Q: The target is a GyrI-like domain-containing protein from Bacillaceae.

Target sequence: MSYDILTLAAYRAIGLKWEGTFSEIVPNLKNVIQQMEDRADELEHKINSNIQLGLSYHTIENGFVHYAVYEVSEEQEIPDGMMEIKVPERTYV

Starting minibinder: QSYLVDLSPEEREEVLEDSGIREKVEEALEGVESAEVLSVQRFKSPPNVYLVTFRVRKDGRDYLLKIFIYRDKEGNVYAAAFAQRLN

Backbone model:
Amino acid sequence: MSYDILTLAAYRAIGLKWEGTFSEIVPNLKNVIQQMEDRADELEHKINSNIQLGLSYHTIENGFVHYAVYEVSEEQEIPDGMMEIKVPERTYV
Amino acid sequence: QSYLVDLSPEEREEVLEDSGIREKVEEALEGVESAEVLSVQRFKSPPNVYLVTFRVRKDGRDYLLKIFIYRDKEGNVYAAAFAQRLN
């Protein structure tokens, strides 16, 4: 019998923030994803420019905060209106 | 998640076979090398929003592809999709 330790390594991402209610999610989420895609060339050092990531957190009672981002390999100047998210390492047993 | 309900296999199939939803899912899956549906969930409130989650392979890596789907009162289907890292 074996067991595995699963690890999501820490990573850095940069992009646009959106927040709103569940009823607002789909049209507004689509818009912020498109805005981030349109501005993707403002970011350097993207790990994979073909894959936009999403980070969604249920921190609002009837909705959530979403970050439309690209993973980047290093610190850089943050374009206007964007923010950096550092996602910590997570280990699963 | 407490705000989501997992759909039964029969309900999942009904959602995924809806023509408007199927069209949006196919759009979200364009360019992936493979896809496996992991879950179809519905929001407890409002109940007209679904979350479809696939495991997809793209550019040699696996991701979760999450697709939010909303149906308005007129029956129009809207979707928004994004990826999350698996590892």

A: Every structure and binding effect discussed here is computed, not measured.

Q: What is the verdict on lysine in place of both Phe43 and Arg61 in the binder's sheet?

A: Predicted to be highly detrimental relative to the starting design, our first reference. Phe43 lies against target Phe22, whereas Lys43 hydrogen-bonds to target Asn62. Position 61 only grazes the target either way, so trading a hydrophobic contact for a polar one is the likelier cause.

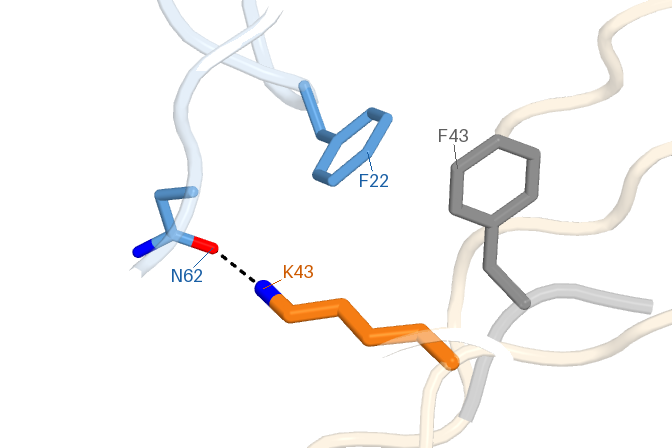
Lysine in place of Phe43 near target Phe22 and Asn62, with the old side chain gray, the new one orange and target residues blue. Each close-up shows one of several predicted models, with close polar atoms joined by dashes; the text goes by what most predictions agree on, which may be fewer bonds.

Q: Is it true that tryptophan in place of Asp59, in a binder loop, would leave binding unaffected?

A: Yes, essentially unaffected in the prediction. The large ring rests on target Asn50 and Ile51, which aspartate only brushes. But binder Lys58 loses its contact with Ile51, perhaps cancelling the gain. The reference stands.

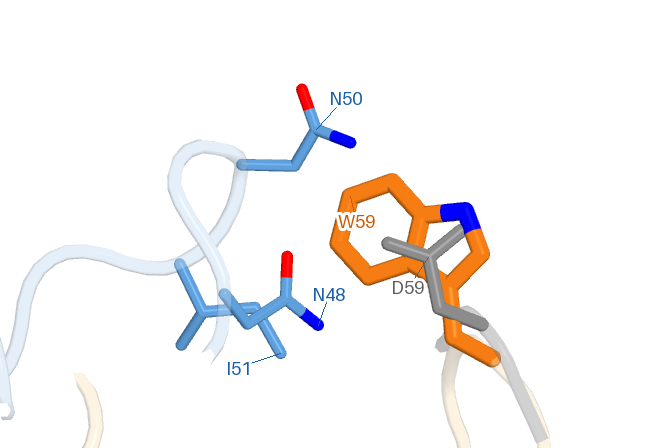
Tryptophan in place of Asp59, with target Asn48, Asn50 and Ile51.

Q: Is the interaction likely to be reinforced by phenylalanine in place of Tyr63, methionine in place of Phe82 and leucine in place of Asn87?

A: No, likely badly undermined, with no reliable bound structure. In the reference, Tyr63 on the fourth strand covers target Ile51 and Leu53, while Phe82 on the fifth meets target Leu29, Ile33, Gly54 and His66. Terminal Asn87 hardly participates. Losing the ring at 82 may matter, but the mutations cannot be separated.

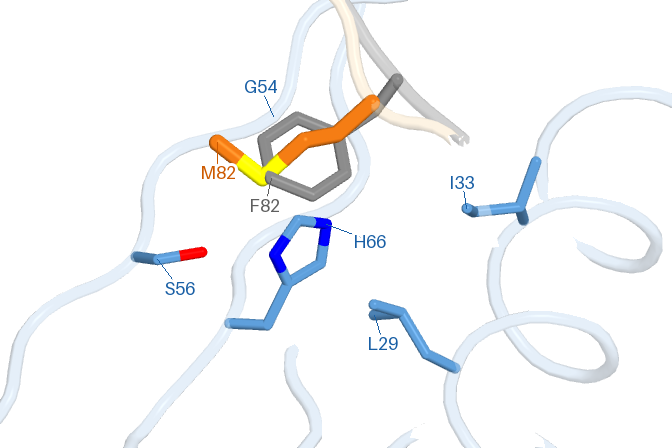
Methionine in place of Phe82, laid onto the reference pose near target Leu29, Ile33, Gly54 and His66.

Q: Would alanine in place of both Ser45 and Arg85, with tryptophan in place of Tyr63, disrupt binding?

A: Yes, severe disruption is predicted, and the mutant cannot be placed with confidence. Arg85, on the fifth strand, lies along target Leu8, Tyr11 and Leu53 and forms a salt bridge with target Glu71. Alanine is too short for either role, and tryptophan might crowd position 63. Loop residue Ser45 merely skims target Phe22.

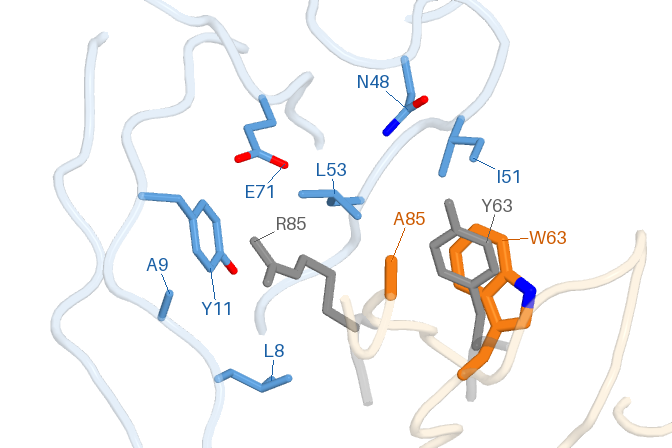
Alanine in place of Arg85 and tryptophan in place of Tyr63, with target Tyr11, Ile51, Leu53 and Glu71.

Q: Does the binder do better with proline in place of Ser19 and isoleucine in place of Lys58?

A: Yes, binding is predicted to improve. Position 19, in the second helix, has no lasting target contact before or after. On the third strand, Ile58 meets target Ile51 as lysine does, but is a more natural hydrophobic partner and suits a strand. Either mutation could be responsible, and both enter the new reference.

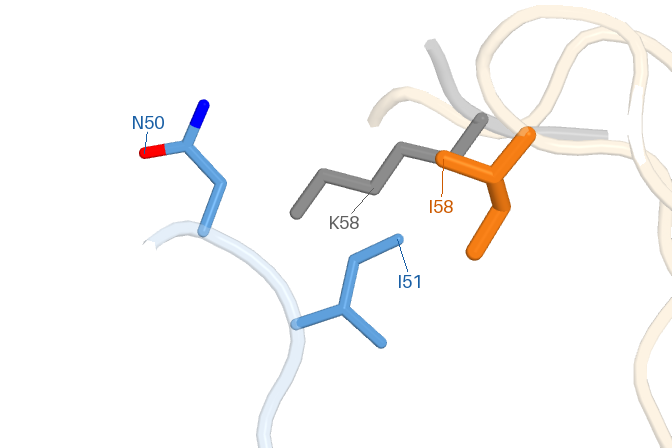
Isoleucine in place of Lys58, with target Asn50 and Ile51.

Q: What is the verdict on threonine in place of Ile58, valine in place of Ala80 and glutamate in place of Phe82?

A: Very detrimental by prediction, leaving no trustworthy pose. Threonine offers target Ile51 less hydrophobic surface, and valine adds bulk where Ala80, on the fifth strand, meets target Leu29 and Lys30. My main suspect is glutamate, since burying a charge where Phe82 covers target Gly54 and His66 should be costly.

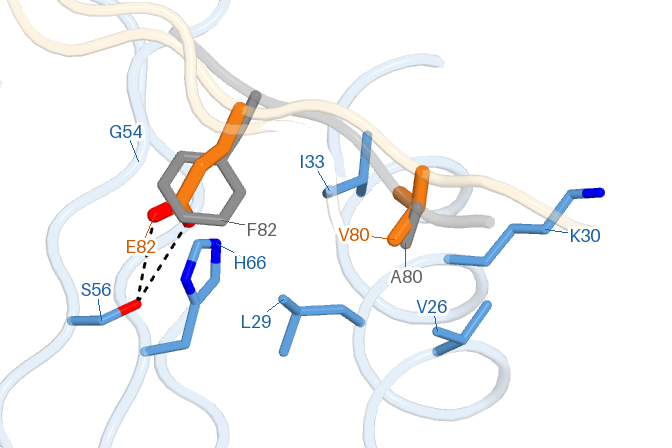
Glutamate in place of Phe82 and valine in place of Ala80, with target Leu29, Lys30, Gly54 and His66.

Q: Would binding be unaffected by histidine in place of Tyr3, valine in place of Ala80 and tyrosine in place of Arg85?

A: Yes, little change is expected, so none is kept. Near the binder's N-terminus, His3 retains target Phe22 and His58 but loses Phe64. Val80 additionally reaches target Val26, and looks tolerable here. Tyr85 still lies on target Tyr11 and Leu53, and replaces the Glu71 salt bridge with a hydrogen bond, suggesting that a positive charge is dispensable.

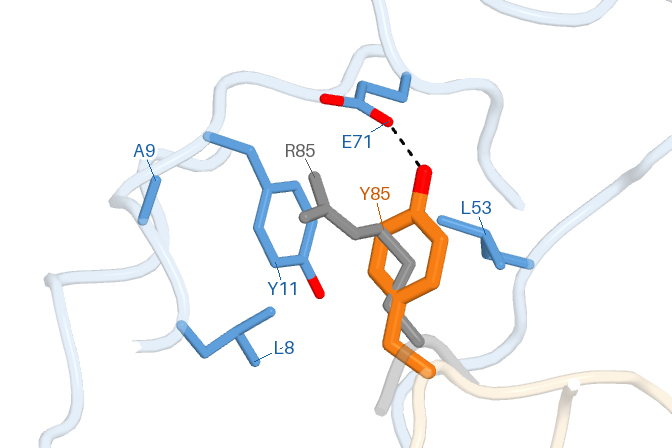
Tyrosine in place of Arg85, with target Tyr11, Leu53 and Glu71.

Q: Is glutamine in place of Tyr70, on the fourth strand, likely to reinforce the interaction?

A: Yes, likely reinforced, and this mutant becomes the reference. Both side chains rest on target Val26, so the contacts do not explain the gain. A slimmer, more flexible residue may simply fit better beside the target's helix.

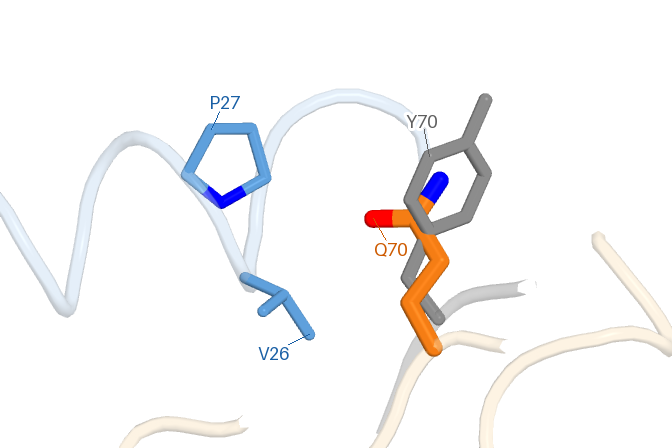
Glutamine in place of Tyr70, with target Val26 and Pro27.

Q: Would glutamate in place of Tyr78, on the fifth strand, disrupt binding?

A: No, predicted binding looks undisturbed. Both residues graze target Val26. Glutamate also approaches the oppositely charged target Lys30, but forms no salt bridge in this model. The reference keeps tyrosine.

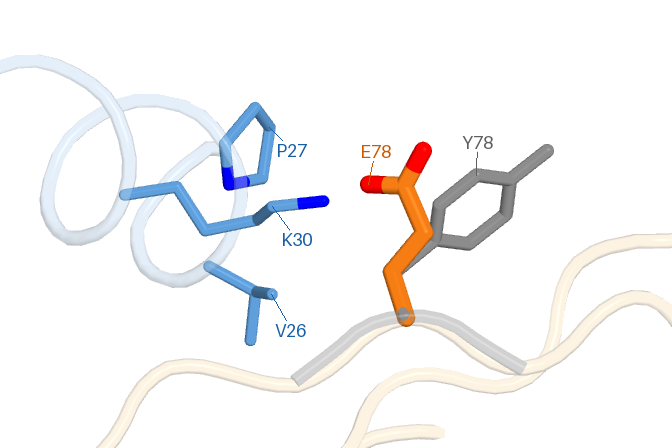
Glutamate in place of Tyr78, with target Val26 and Lys30.

Q: Is binding better with methionine in place of Phe43, isoleucine in place of Phe68 and valine in place of Phe82?

A: No, it is predicted to be much worse. Met43 keeps target Phe22 but loses Phe64. Ile68, on the fourth strand, keeps target Ile25 and Leu29 and adds Val26, but also loses Phe64. Val82 retains target His66 while giving up Ile33 and Gly54. Removing these rings together probably leaves the hydrophobic center underfilled.

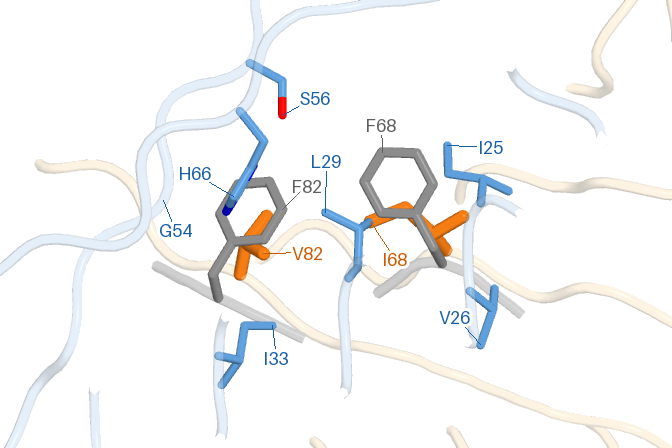
Isoleucine in place of Phe68 and valine in place of Phe82, with target Ile25, Leu29, Ile33 and His66.

Q: What is the verdict on isoleucine in place of Val49, on the third strand?

A: Neutral, by prediction. Valine only skims target Ile25 and Val26, while the longer isoleucine settles against target Ser23 and Ile25. That closer fit is not enough to displace the reference.

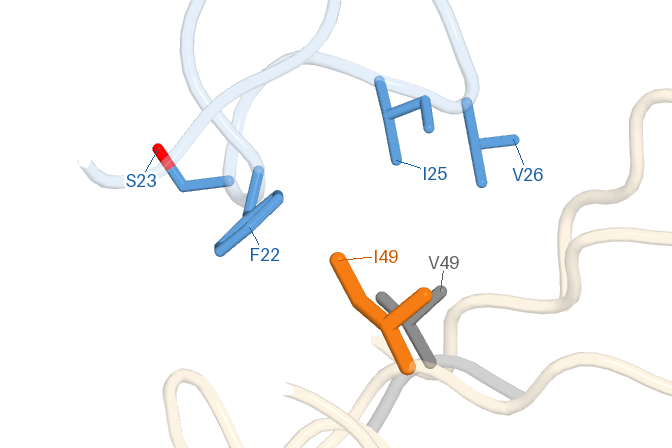
Isoleucine in place of Val49, with target Ser23, Ile25 and Val26.

Q: Would binding be unaffected by isoleucine in place of Ser45, methionine in place of Pro46 and tyrosine in place of Phe68?

A: No, it is expected to drop. Ile45 gains contact with target Phe22 and Asn62, and Met46 keeps proline's partners, target Phe22 and Ser23, but binder Tyr3 loses Phe22. Tyr68 still meets target Ile25, Leu29 and Phe64. Its hydroxyl may be unwelcome among these nonpolar residues, or the loop may miss proline's rigidity.

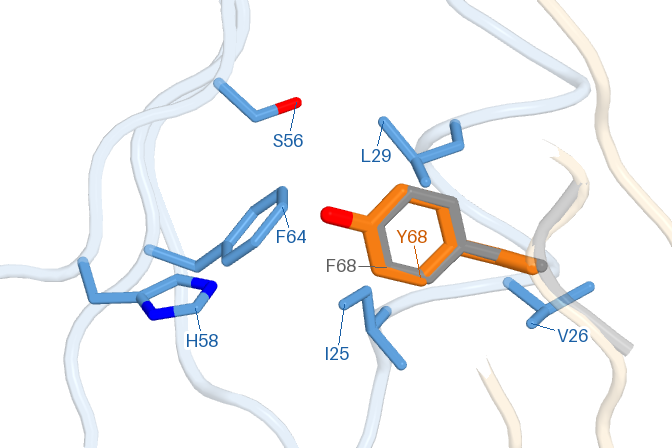
Tyrosine in place of Phe68, with target Ile25, Leu29 and Phe64.

Q: Is the interaction likely to be reinforced by methionine in place of Phe43, leucine in place of Gln70 and glutamine in place of Ala79?

A: No, likely left as is, and so is the reference. Met43 holds target Phe22, though it and binder Phe68 lose target Phe64. Leu70 rests on target Val26 as glutamine does, and fifth-strand position 79 stays peripheral. Methionine's tolerance here points to positions 68 and 82 in the earlier mutant that replaced these phenylalanines together.

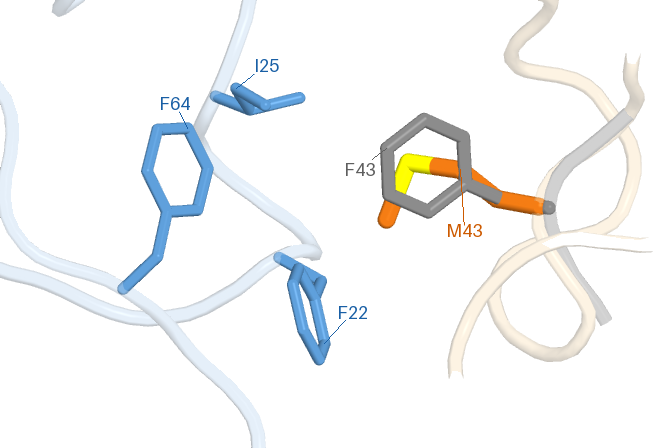
Methionine in place of Phe43, with target Phe22, Ile25 and Phe64.

Q: Would threonine in place of Ser45, alanine in place of Pro46 and tyrosine in place of Phe82 disrupt binding?

A: Yes, weaker binding is predicted. Tyr82 preserves the ring's contacts and adds a hydrogen bond to target Ser56, while Thr45 remains marginal. Ala46 loses target Ser23, and binder Tyr3 again loses target Phe22. The loop may be at fault, though a cost from burying the new hydroxyl cannot be excluded.

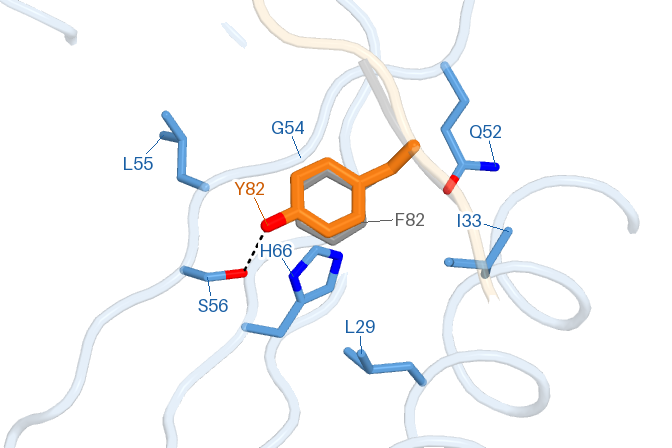
Tyrosine in place of Phe82, with target Ile33, Gly54, Ser56 and His66.

Q: Does the binder do better with tyrosine in place of Arg55 and leucine in place of Ile69?

A: No, about the same in the prediction, and neither is kept. Position 55, on the third strand, makes no persistent target contact, and position 69, on the fourth, only brushes target Val26 with either side chain.

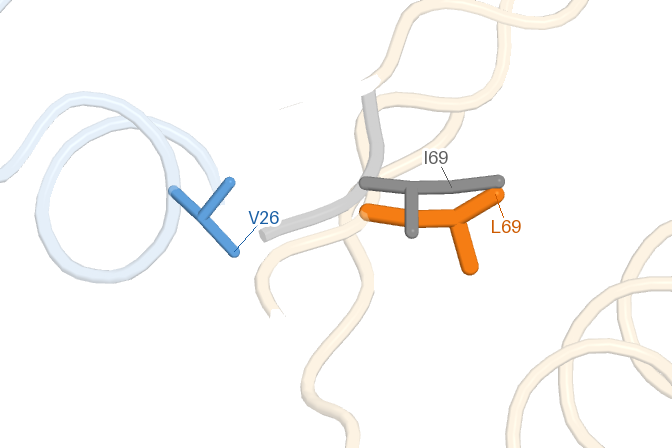
Leucine in place of Ile69, with target Val26.

Q: What is the verdict on alanine in place of Ser45, isoleucine in place of Pro46 and tryptophan in place of Val49?

A: Predicted to be detrimental. Ala45 drifts out of contact, and Ile46 only grazes target Phe22. Trp49 takes over target Phe22 and Ser23, while binder Phe82 shifts from target Ile33 to Leu29. The bulky ring may displace the binder, although altering positions 45 and 46 is again a suspect.

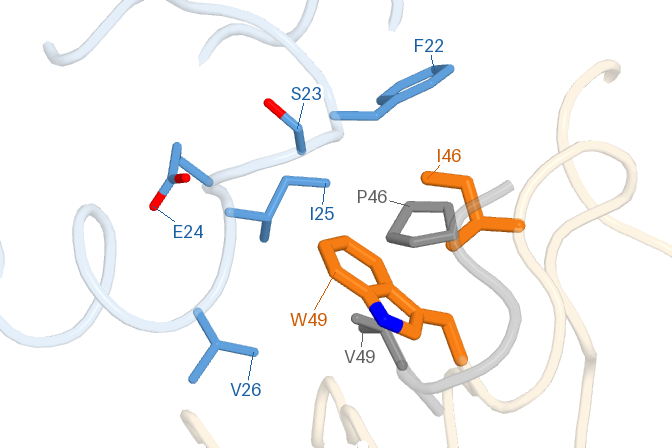
Tryptophan in place of Val49 and isoleucine in place of Pro46, with target Phe22, Ser23 and Ile25.

Q: Would binding be unaffected by isoleucine in place of Val49, glutamate in place of Tyr78 and proline in place of Ala83?

A: No, it is predicted to rise, and all three enter the reference. Ile49 again meets target Ser23 and Ile25, and Glu78 now forms a salt bridge with target Lys30. Position 83, on the fifth strand, pairs with the target's backbone, where alanine can hydrogen-bond to Gln52 and Gly54. Proline, lacking an amide hydrogen, keeps the Gly54 bond and leans on Gln52 instead, perhaps stiffening the strand. Since the other mutations are neutral alone, the gain probably comes from proline or the combination.

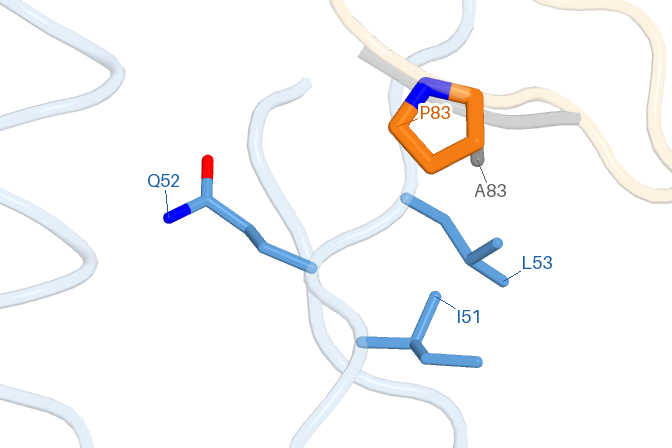
Proline in place of Ala83, with target Ile51, Gln52 and Leu53.

Q: Is the interaction likely to be reinforced by asparagine in place of Ala81 and leucine in place of Asn87?

A: No, likely unchanged, so neither is kept. Fifth-strand position 81 only skims target Ile33 either way. Leu87 gains a hydrophobic contact with target Tyr11, but binder Arg85 loses target Leu8, possibly offsetting it.

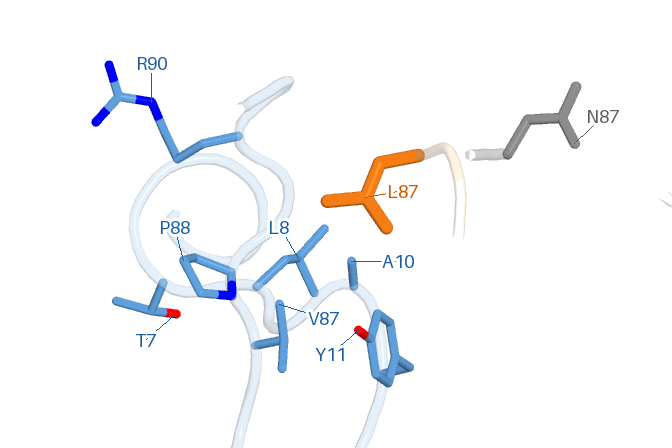
Leucine in place of Asn87, with target Thr7, Leu8 and Tyr11.

Q: Which design is best overall?

A: The current reference, which carries Pro19, Ile49, Ile58, Gln70, Glu78 and Pro83. It has a confidently modelled interface and is predicted to bind far better than the starting design.

Final sequence: QSYLVDLSPEEREEVLEDPGIREKVEEALEGVESAEVLSVQRFKSPPNIYLVTFRVRIDGRDYLLKIFIQRDKEGNVEAAAFPQRLN

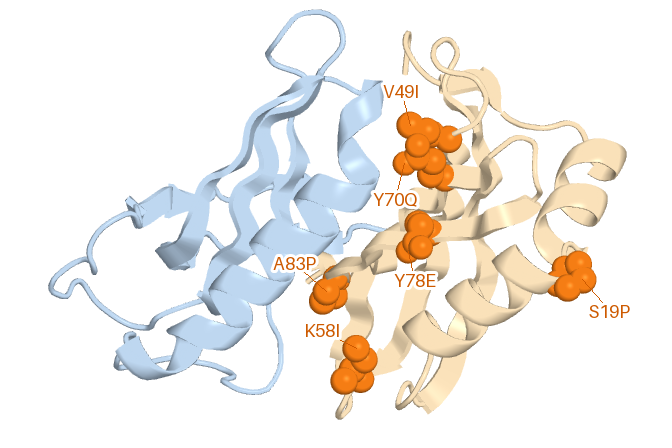
The final complex, with the target pale blue, the binder pale orange and side chains that differ from the start as orange spheres.

Q: What does this target want from a binder?

A: The predictions favor a hydrophobic sheet face. Binder Phe68 covers target Ile25, Leu29 and Phe64, and binder Phe82 covers target Ile33, Gly54 and His66. Around target Phe22, they favor an aromatic residue at binder position 3, phenylalanine or methionine at 43, and proline at 46. Binder Tyr63 serves target Ile51 and Leu53, and a small nonpolar residue at 80 fits against target Leu29.

At the edges, the favored binder has isoleucine at 49 and 58, something slimmer than tyrosine at 70, glutamate at 78 facing target Lys30, and proline at 83 pairing with target Gly54. Position 85 seems to need a long side chain, arginine or tyrosine, that can bond to target Glu71.

The predictions argue against charges at 43 or 82, shrinking the rings at 68 and 82, and replacing Pro46 or Tyr63, although each warning comes from mutations made in combination. Extra peripheral contacts, on their own, bring little predicted benefit.